A tryptophan on a loop, the only one in the site, is the landmark of the surface studied here. The target is an ATP-binding cassette domain-containing protein from Desulfovibrio porci, and the binder is a 63-residue minibinder with two helices joined by a loop.

The target sequence: MSALYAENLRLCLREGRRERFLLEIDTLRLEAGQSLAVSGPSGGGKTTLLHVLAGLLPPSGGRVFWDEEDIYALSETRRDALRAGAAGMIFQDFQLMPGLNALDNVLLPQTFRGWRTPRGRRREAVELLDRLGIAAPRTRVEKLSRGEMQRVALARAFMNDCRLLFADEPTASLDAANADQVADLLRGLCRERRSALICVTHDARLMAGLDHCVRLDQGRLKEVA

The starting binder: DKKIKKKIKKARIKYLLRLLKKFIPKKKKKKKDSDDDEETQETIIKKLEQEYNKLKKALKKLQ

Here is the predicted structure of the unmutated complex.
């Protein structure tokens, strides 16, 4: 069944006596192991849609399902718990914790599950960081390049075996070589883990490597190819 | 535009706050542990609490 399904999705803002629809989406469906690029003009609602689908921004109407769970029918606390176990987030600005090294950032959710990180999880994180080109896992994040920061963010997102990944312009802050590398790593990890990926991007090379592409313009989706 | 960007920023800050709060242990209940990781753990927790308080302040400014 669908890993992600949205129906009759509406997000409105009031401007005086009028409502302006930021999102008007009848259906959006993504199966497990599939990837979807959301393209479109700046200000067309792409980041808004991603945050609504990720359970971070409640819509004005409609429903969003992760597997069979209507996520906005849950309390905010239960939605956060579901997200922690099922979803990874990748942001344009990385969202790494300042003052921690790369390994600590990757292990952050694991560190507090009983006072100590299990030795197997630490080894897995070091191996994943090495796979992603971070050979010195105790490097403070302030010393990492932007490309390295995003690869640490990828490692963090994939440590939990998330079935859903939400990426907001994951290559936009990177030069071309690093953007291509992050795009390849993101696609490869999603395939390996059979994660469903929704990726907001204007990066044509990244879009070309994903299974499906839709265009969001003025809050409405149109198929592209 | 300003209104939705502000809503998205608030949503992201709330997400980060709940993430950090989930992983900051409550006071006490710590069992004795003879591992050096205990000092490292306390340092990490202190940094996470500082970041938590910074985000709470930022959220208040947006409200």
């Amino acid at each position: 069944m669908s890993a992600l399904y949205a129906e009759n999705l509406r997000l409105c803002l009031r401007e005086g006596r009028r409502e302006r629809f930021l999102l008007e989406i009848d259906t959006l469906r993504l199966e497990a192991g599939q990837s979807l690029a959301v393209s479109g003009p700046s200000g067309g609602g792409k980041t808004t849609l991603l945050h609504v689908l990720a359970g971070l921004l409640p819509p004005s109407g409609g429903r969003v399902f992760w597997d069979e769970e209507d996520i906005y029918a849950l309390s905010e606390t239960r939605r956060d718990a579901l997200r922690a176990g099922a979803a990874g987030m990748i942001f344009q600005d990385f969202q790494l914790m300042p003052g921690l090294n790369a390994l600590d950032n990757v292990l952050l959710p694991q560190t507090f599950r009983g006072w100590r990180t299990p030795r197997g999880r630490r080894r897995e994180a070091v191996e994943l960081l090495d796979r992603l080109g971070i050979a010195a896992p105790r490097t403070r994040v302030e010393k990492l390049s932007r490309g390295e920061m995003q690869r640490v963010a990828l490692a963090r997102a994939f440590m939990n075996d998330c079935r859903l990944l939400f990426a907001d312009e994951p290559t936009a802050s990177l030069d071309a070589a690093n953007a291509d590398q992050v795009a390849d790593l993101l696609r490869g990890l999603c395939r390996e883990r059979r994660s469903a990926l929704i990726c907001v991007t204007h990066d044509a090379r990244l879009m070309a490597g994903l299974d499906h592409c839709v265009r969001l313009d003025q809050g409405r989706l149109k198929e592209v190819a | 535009d300003k209104k939705i960007k502000k809503k998205i920023k608030k949503a992201r800050i709330k997400y980060l706050l709940r993430l950090l709060k989930k992983f900051i242990p409550k006071k006490k209940k710590k069992k004795k542990d003879s591992d050096d990781d205990e000092e490292t753990q306390e340092t990490i927790i202190k940094k996470l609490e500082q970041e938590y308080n910074k985000l709470k302040k930022a959220l208040k400014k947006l409200q």

Every structure and outcome here is computed rather than measured, so each effect is a likely but unconfirmed prediction. Each variant is made from the best design so far, called the incumbent, and compared with it. All swaps are in the binder.

## Position 14

Would Lys14 to Asn make the binder hold the target any differently from the starting design? No, predicted binding is essentially the same. Lys14 sits in the first helix and has no lasting contact with the target, so it probably has little to lose. The variant's placement on the target is uncertain, and the swap is not kept.

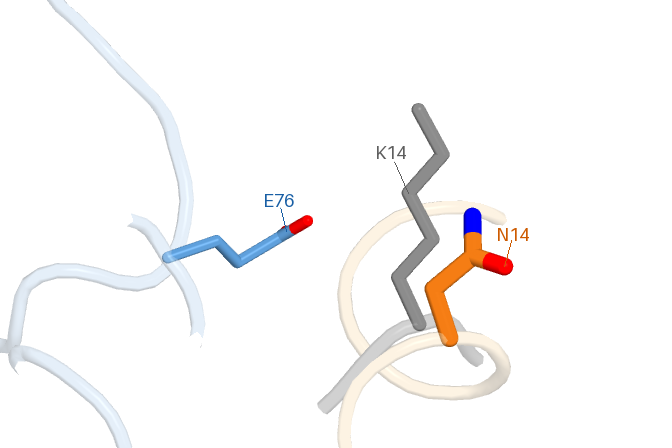
Lys14 to Asn is shown with target Glu76, with the old side chain in gray, the new one in orange and the target's residues in blue. Only one of the repeated predictions is pictured each time, with dashes for its possible hydrogen bonds; the description keeps to bonds found in a majority of the models.

## Positions 3 and 7

What's the binding verdict on Lys3 to Trp with Lys7 to Ser? Indifferent: no real change is predicted. Both lysines lie early in the first helix against target Leu13, and Lys3 hydrogen bonds to the backbone of target Arg14. The new side chains cannot be placed reliably, so the contacts do not explain why such different residues are tolerated. The incumbent stays.

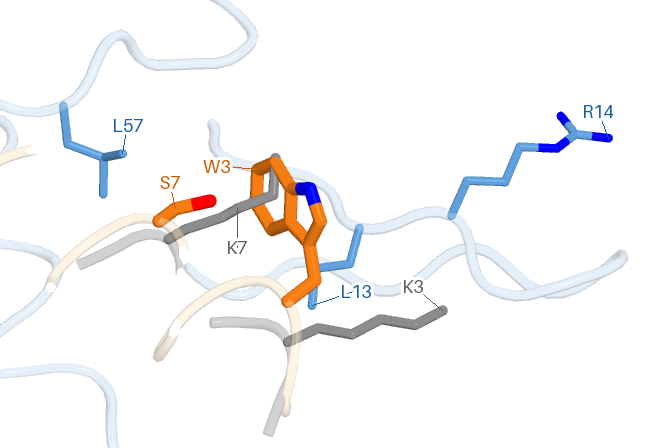
Lys3 to Trp and Lys7 to Ser appear with target Leu13, Arg14 and Leu57.

## Positions 37 and 51

How does Asp37 to Ile with Glu51 to Arg change affinity for the target? The prediction is that it falls. Binder Asp37, in the loop, has no regular partner on the target, while Glu51, in the second helix, rests on target Pro98. The swaps make a lysine-rich binder still more positive, which may be unhelpful. With no dependable structure, neither can be blamed alone, and both are dropped.

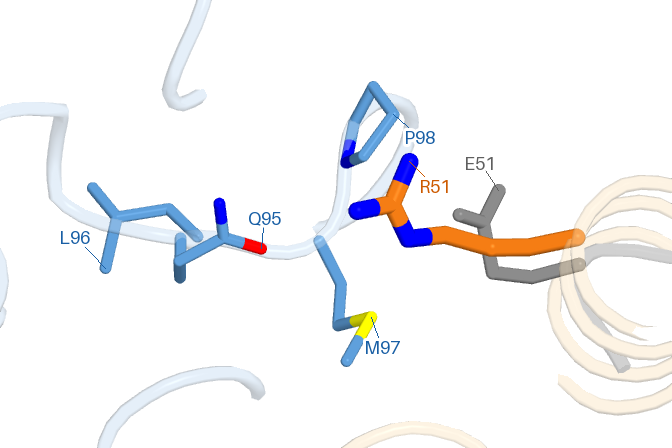
Glu51 to Arg is shown with target Gln95, Leu96, Met97 and Pro98.

## Position 11

How would you describe the impact of Ala11 to Leu on binding? Negative, according to the prediction. Ala11, in the first helix, only grazes target Leu56 and Leu57. A larger hydrophobic residue might seem a natural partner for them, but the variant finds no convincing position on the target. There may be room here for little more than a methyl group. Alanine stays.

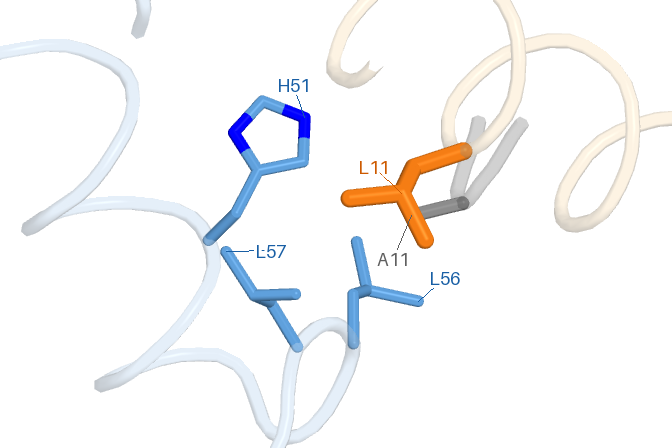
Ala11 to Leu is shown with target His51, Leu56 and Leu57.

## Positions 4 and 12

Could you say whether Ile4 to Leu with Arg12 to Leu is a favorable change for binding? No, it is predicted to be unfavorable. In the first helix, Ile4 nestles against target Leu22 and Thr48, while Arg12 lies on target Phe91 and forms salt bridges with target Asp93 and Asp168.

Leucine changes the shape at position 4 and removes all side-chain polarity at position 12. Either could be costly, and the variant's arrangement is too uncertain to tell which. The starting design remains the incumbent.

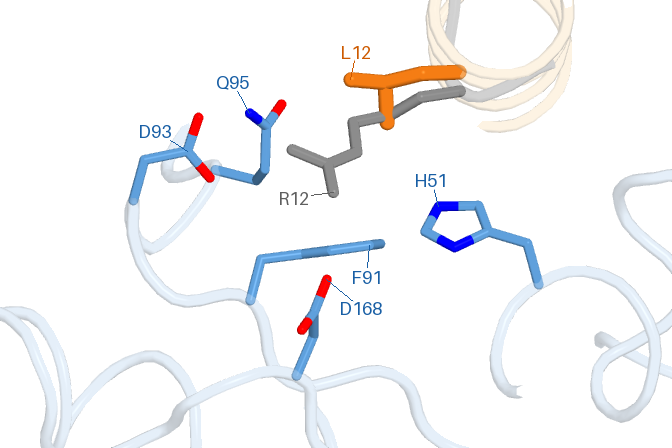
Arg12 to Leu, with the variant laid onto the earlier design's pose, is shown with target His51, Phe91, Asp93 and Asp168.

## Positions 40 and 47

Does Thr40 to His with Lys47 to His give better affinity than the incumbent has? Yes, predicted affinity is better. Both positions are in the second helix. Thr40 has no stable contact, whereas His40 hydrogen bonds to target Asp104. His47 stays against target Gly99 and Leu100 but gives up the lysine's hydrogen bond to the Gly99 backbone.

Elsewhere, binder Ile44 meets target Phe112, and binder Tyr15 leaves target Met89 and Phe91. Histidine's longer reach toward Asp104 is a plausible source of the gain, though neither swap is tested alone. Both are carried forward in the new incumbent.

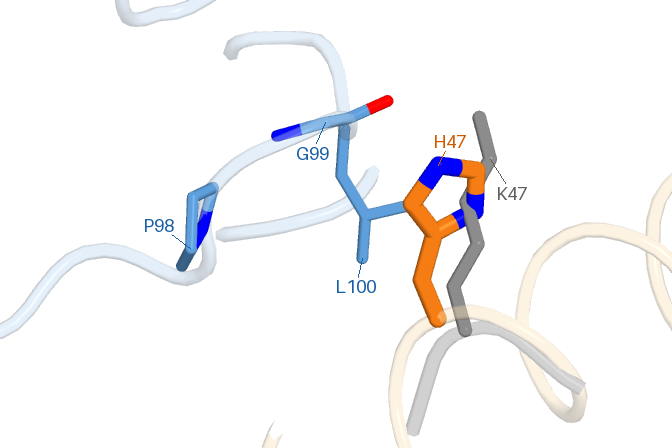
Lys47 to His appears with target Pro98, Gly99 and Leu100.

## Position 4

Would Ile4 to Leu alone make the binder hold the target any differently from the incumbent? Yes, it is expected to bind more weakly. Ile4 fits against target Leu22 and Thr48, while the leucine variant has no reliable placement. The two side chains are alike in size and hydrophobicity, so the position of the branch probably matters. This swap may also account for some or all of the earlier loss with Arg12 to Leu. Isoleucine stays.

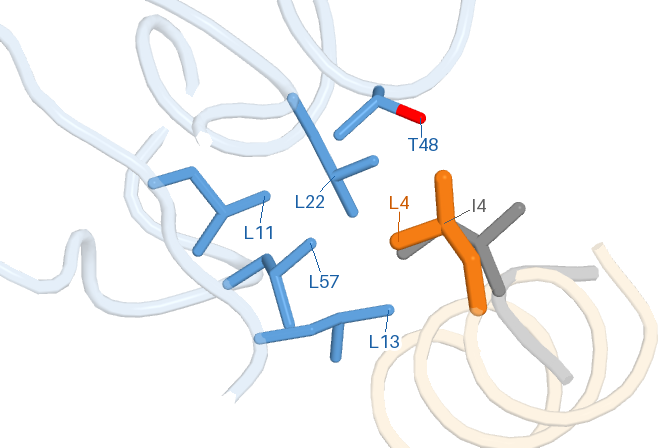
Ile4 to Leu is shown with target Leu11, Leu13, Leu22, Thr48 and Leu57.

## Positions 18 and 45

What's the binding verdict on Arg18 to Met with Ile45 to Val? Unfavorable: computed binding is weaker. Arg18, in the first helix, forms salt bridges with target Glu76 and Asp80, despite the nearby positive charge of target Arg83. Ile45, in the second helix, leans on target Phe112.

Methionine cannot make those salt bridges, and valine offers the aromatic ring less surface. Either loss could explain the result, but the variant yields no trustworthy structure to check. Neither swap is kept.

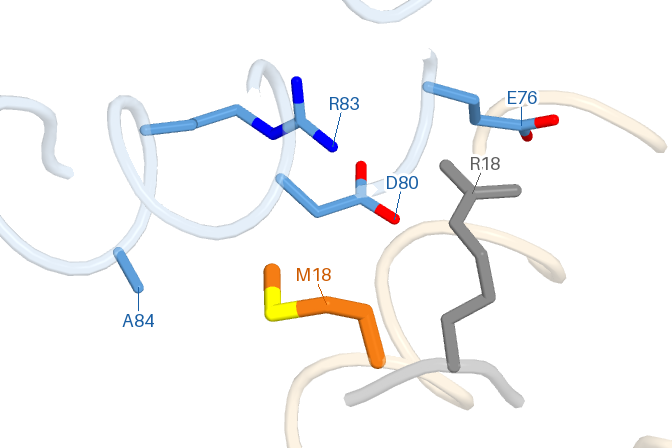
Arg18 to Met is shown with target Glu76, Asp80, Arg83 and Ala84.

## Position 20

How does Leu20 to Ala change affinity for the target? It is predicted to lower it. Leu20, in the first helix, makes a hydrophobic contact with target Met97. How the variant sits is unclear, but alanine is probably too short to cover the methionine as leucine does. The incumbent stands.

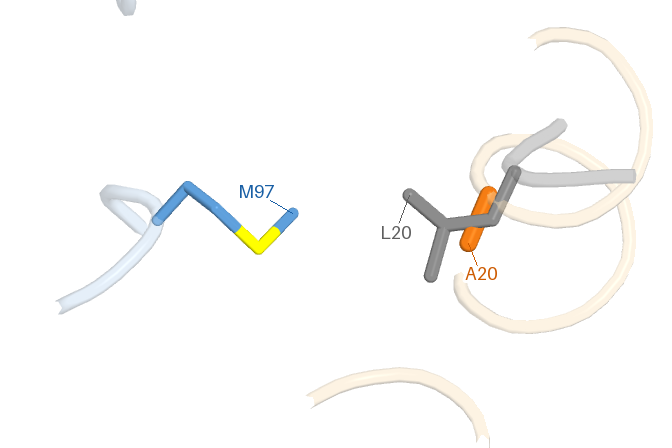
Leu20 to Ala appears with target Met97.

## Positions 15 and 16

How would you describe the impact of Tyr15 to Gln with Leu16 to Asp? Negligible, as far as modelled binding goes. In the middle of the first helix, Gln15 lies against target Leu56 and Arg83 as the tyrosine does, and Asp16, like the leucine, only brushes target Gln95.

Binder Arg12 gains contact with target His51, and binder Gln41 settles on target Trp115 and hydrogen bonds to its backbone. Meanwhile, binder Leu48 parts from target Leu108, and binder Glu51 from target Pro98. The gains and losses may cancel, and the incumbent is unchanged.

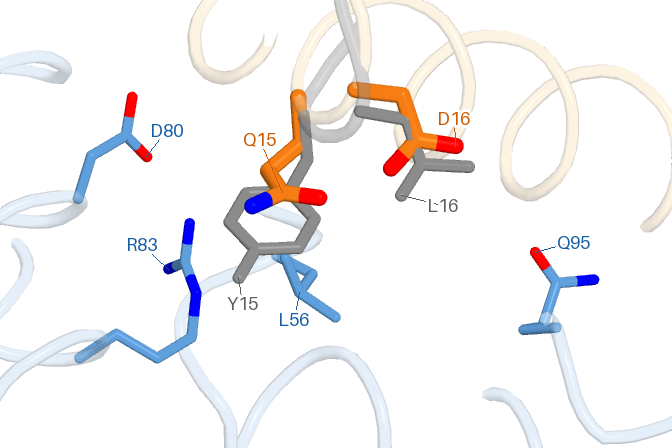
Tyr15 to Gln and Leu16 to Asp are shown with target Leu56, Asp80, Arg83 and Gln95.

## Position 27

Could you say whether Lys27 to Gln is a favorable change for binding? Yes, the prediction is favorable. Neither side chain, late in the first helix, keeps any contact with the target, so local contacts do not explain the gain.

The binder does shift on the target. Its Arg12 meets target His51, its Lys22 meets target Phe112, and its Asp36 forms a salt bridge with target Arg122, while its Ile44 leaves Phe112. Removing a charge from a run of lysines may help it settle this way. The variant becomes the incumbent.

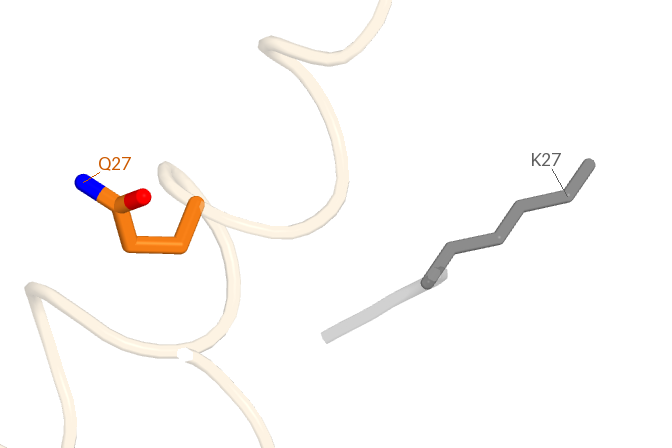
Lys27 to Gln is shown with the old binder laid onto the new pose, and no target residue is near enough to be drawn.

## Positions 8 and 19

Does Ile8 to Phe with Leu19 to Ile give better affinity than the incumbent has? No, predicted affinity is far poorer. Both are in the first helix, where Ile8 sits against Thr47, Thr48 and His51 of a target helix and Leu19 touches target Phe112.

A phenyl ring may be too bulky for the first spot, and isoleucine's branch near the backbone may suit the second poorly. The variant cannot be positioned with confidence, and the effects cannot be separated. Both swaps are discarded.

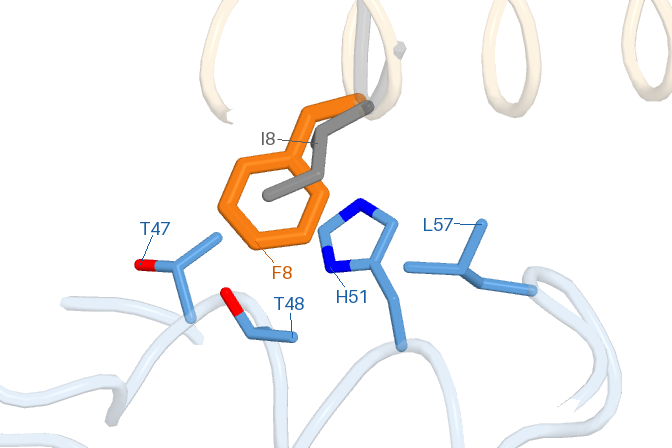
Ile8 to Phe is shown with target Thr47, Thr48, His51 and Leu57.

## Positions 8 and 11

Would Ile8 to Val with Ala11 to Asp make the binder hold the target any differently? Yes, it is predicted to bind far more weakly. Valine has less surface than Ile8 to offer target Thr47, Thr48 and His51. Aspartate puts a larger, charged group where Ala11 skims the hydrophobic target Leu56.

Lacking a credible structure, these explanations are inferences. They fit the earlier results at both positions, although position 8 is never changed alone. The incumbent stays.

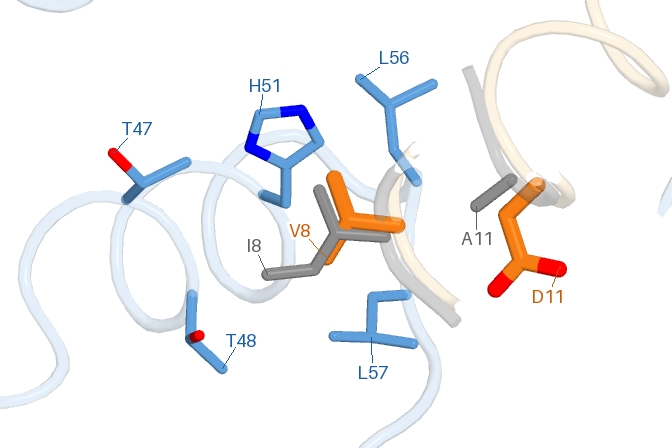
Ile8 to Val and Ala11 to Asp appear with target Thr47, Thr48, His51, Leu56 and Leu57.

## Position 30

What's the binding verdict on Lys30 to Asn? Indifferent: computed binding is about the same. In the incumbent, this loop lysine only grazes target Thr117, and the asparagine touches target Thr111 just as lightly. Binder Ile4 also picks up target Leu13. Trading one glancing contact for another seems to matter little, and the swap is not kept.

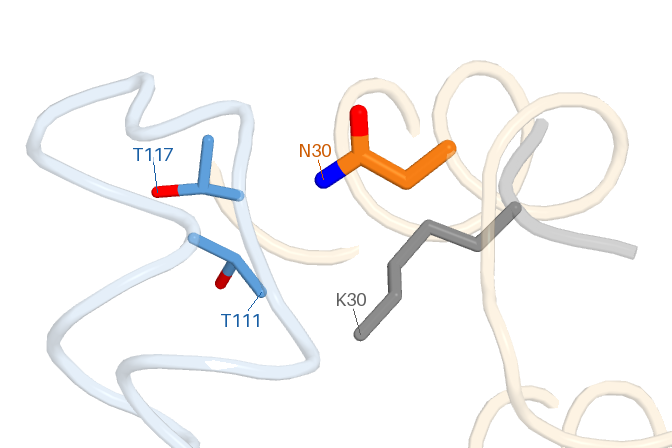
Lys30 to Asn is shown with target Thr111 and Thr117.

## Position 12

How does Arg12 to Asn change affinity for the target? It is predicted to raise it greatly. Arg12, in the first helix, lies against target His51 and Phe91 and forms a salt bridge with target Asp93. Asn12 instead hydrogen bonds to His51 and Asp93 and fits closely against Asp93 and target Phe94.

Binder Lys9 takes over the salt bridge to Asp93, and binder Tyr15 gains contact with target Met89 and Phe94. A short amide that both donates and accepts hydrogen bonds seems to suit this polar spot, and may let its neighbors fit better. The swap is kept.

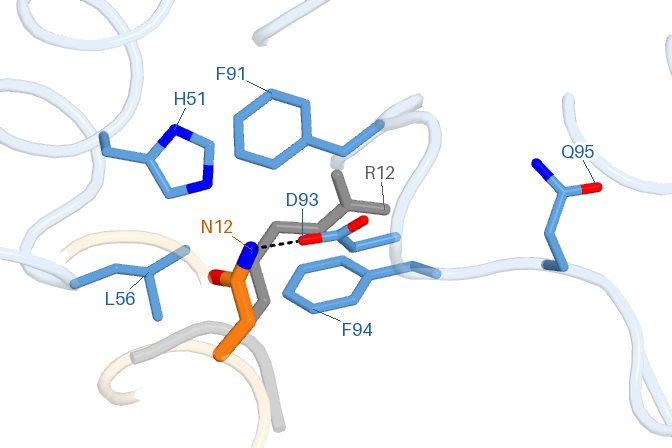
Arg12 to Asn is shown with target His51, Phe91, Asp93 and Phe94.

## The resulting design

The Arg12 to Asn variant is the best overall, and its predicted binding is far better than the starting design's. It also carries Lys27 to Gln, Thr40 to His and Lys47 to His, and its interface is modelled with confidence.

Its sequence: DKKIKKKIKKANIKYLLRLLKKFIPKQKKKKKDSDDDEEHQETIIKHLEQEYNKLKKALKKLQ

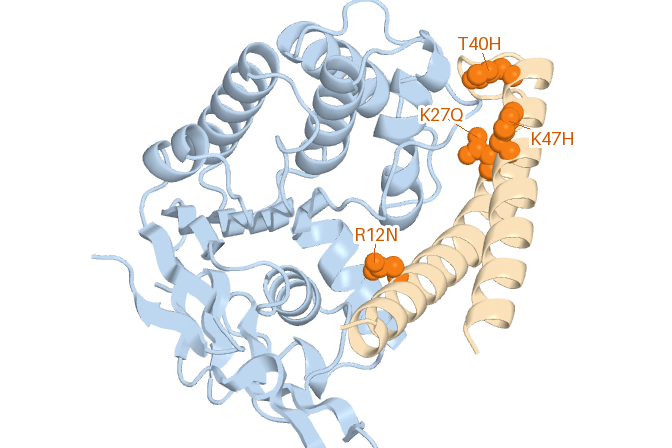
The whole final complex has the target in pale blue and the binder in pale orange, with side chains that differ from the start as orange spheres.

## What does this target want from a binder?

The predictions favor a first helix with closely fitted hydrophobic side chains: Ile4 against target Leu22 and Thr48, Ile8 against target Thr47, Thr48 and His51, a small Ala11 near target Leu56, and leucine rather than alanine at position 20. The clearest single gain comes from a short, neutral amide at position 12, linking target His51 and Asp93. In the final model, binder Leu19, Lys22 and Phe23 also gather on target Phe112, and binder Lys26 rests on target Trp115.

They also favor partners for the target's acidic residues, with binder Arg18 at Glu76 and Asp80 and binder His40 at Asp104, along with binder His47 beside target Gly99 and Leu100. The evidence for these, as for Ile8, comes from paired swaps. Binder positions 3, 7, 14, 15, 16 and 30 appear to tolerate the swaps tried, while glutamine at position 27 helps without a steady contact of its own.

The predictions argue against moving the branch at position 4, enlarging position 11 or shortening position 20. Less directly, they also argue against resizing Ile8, putting a charge at position 11 or removing the one at position 18.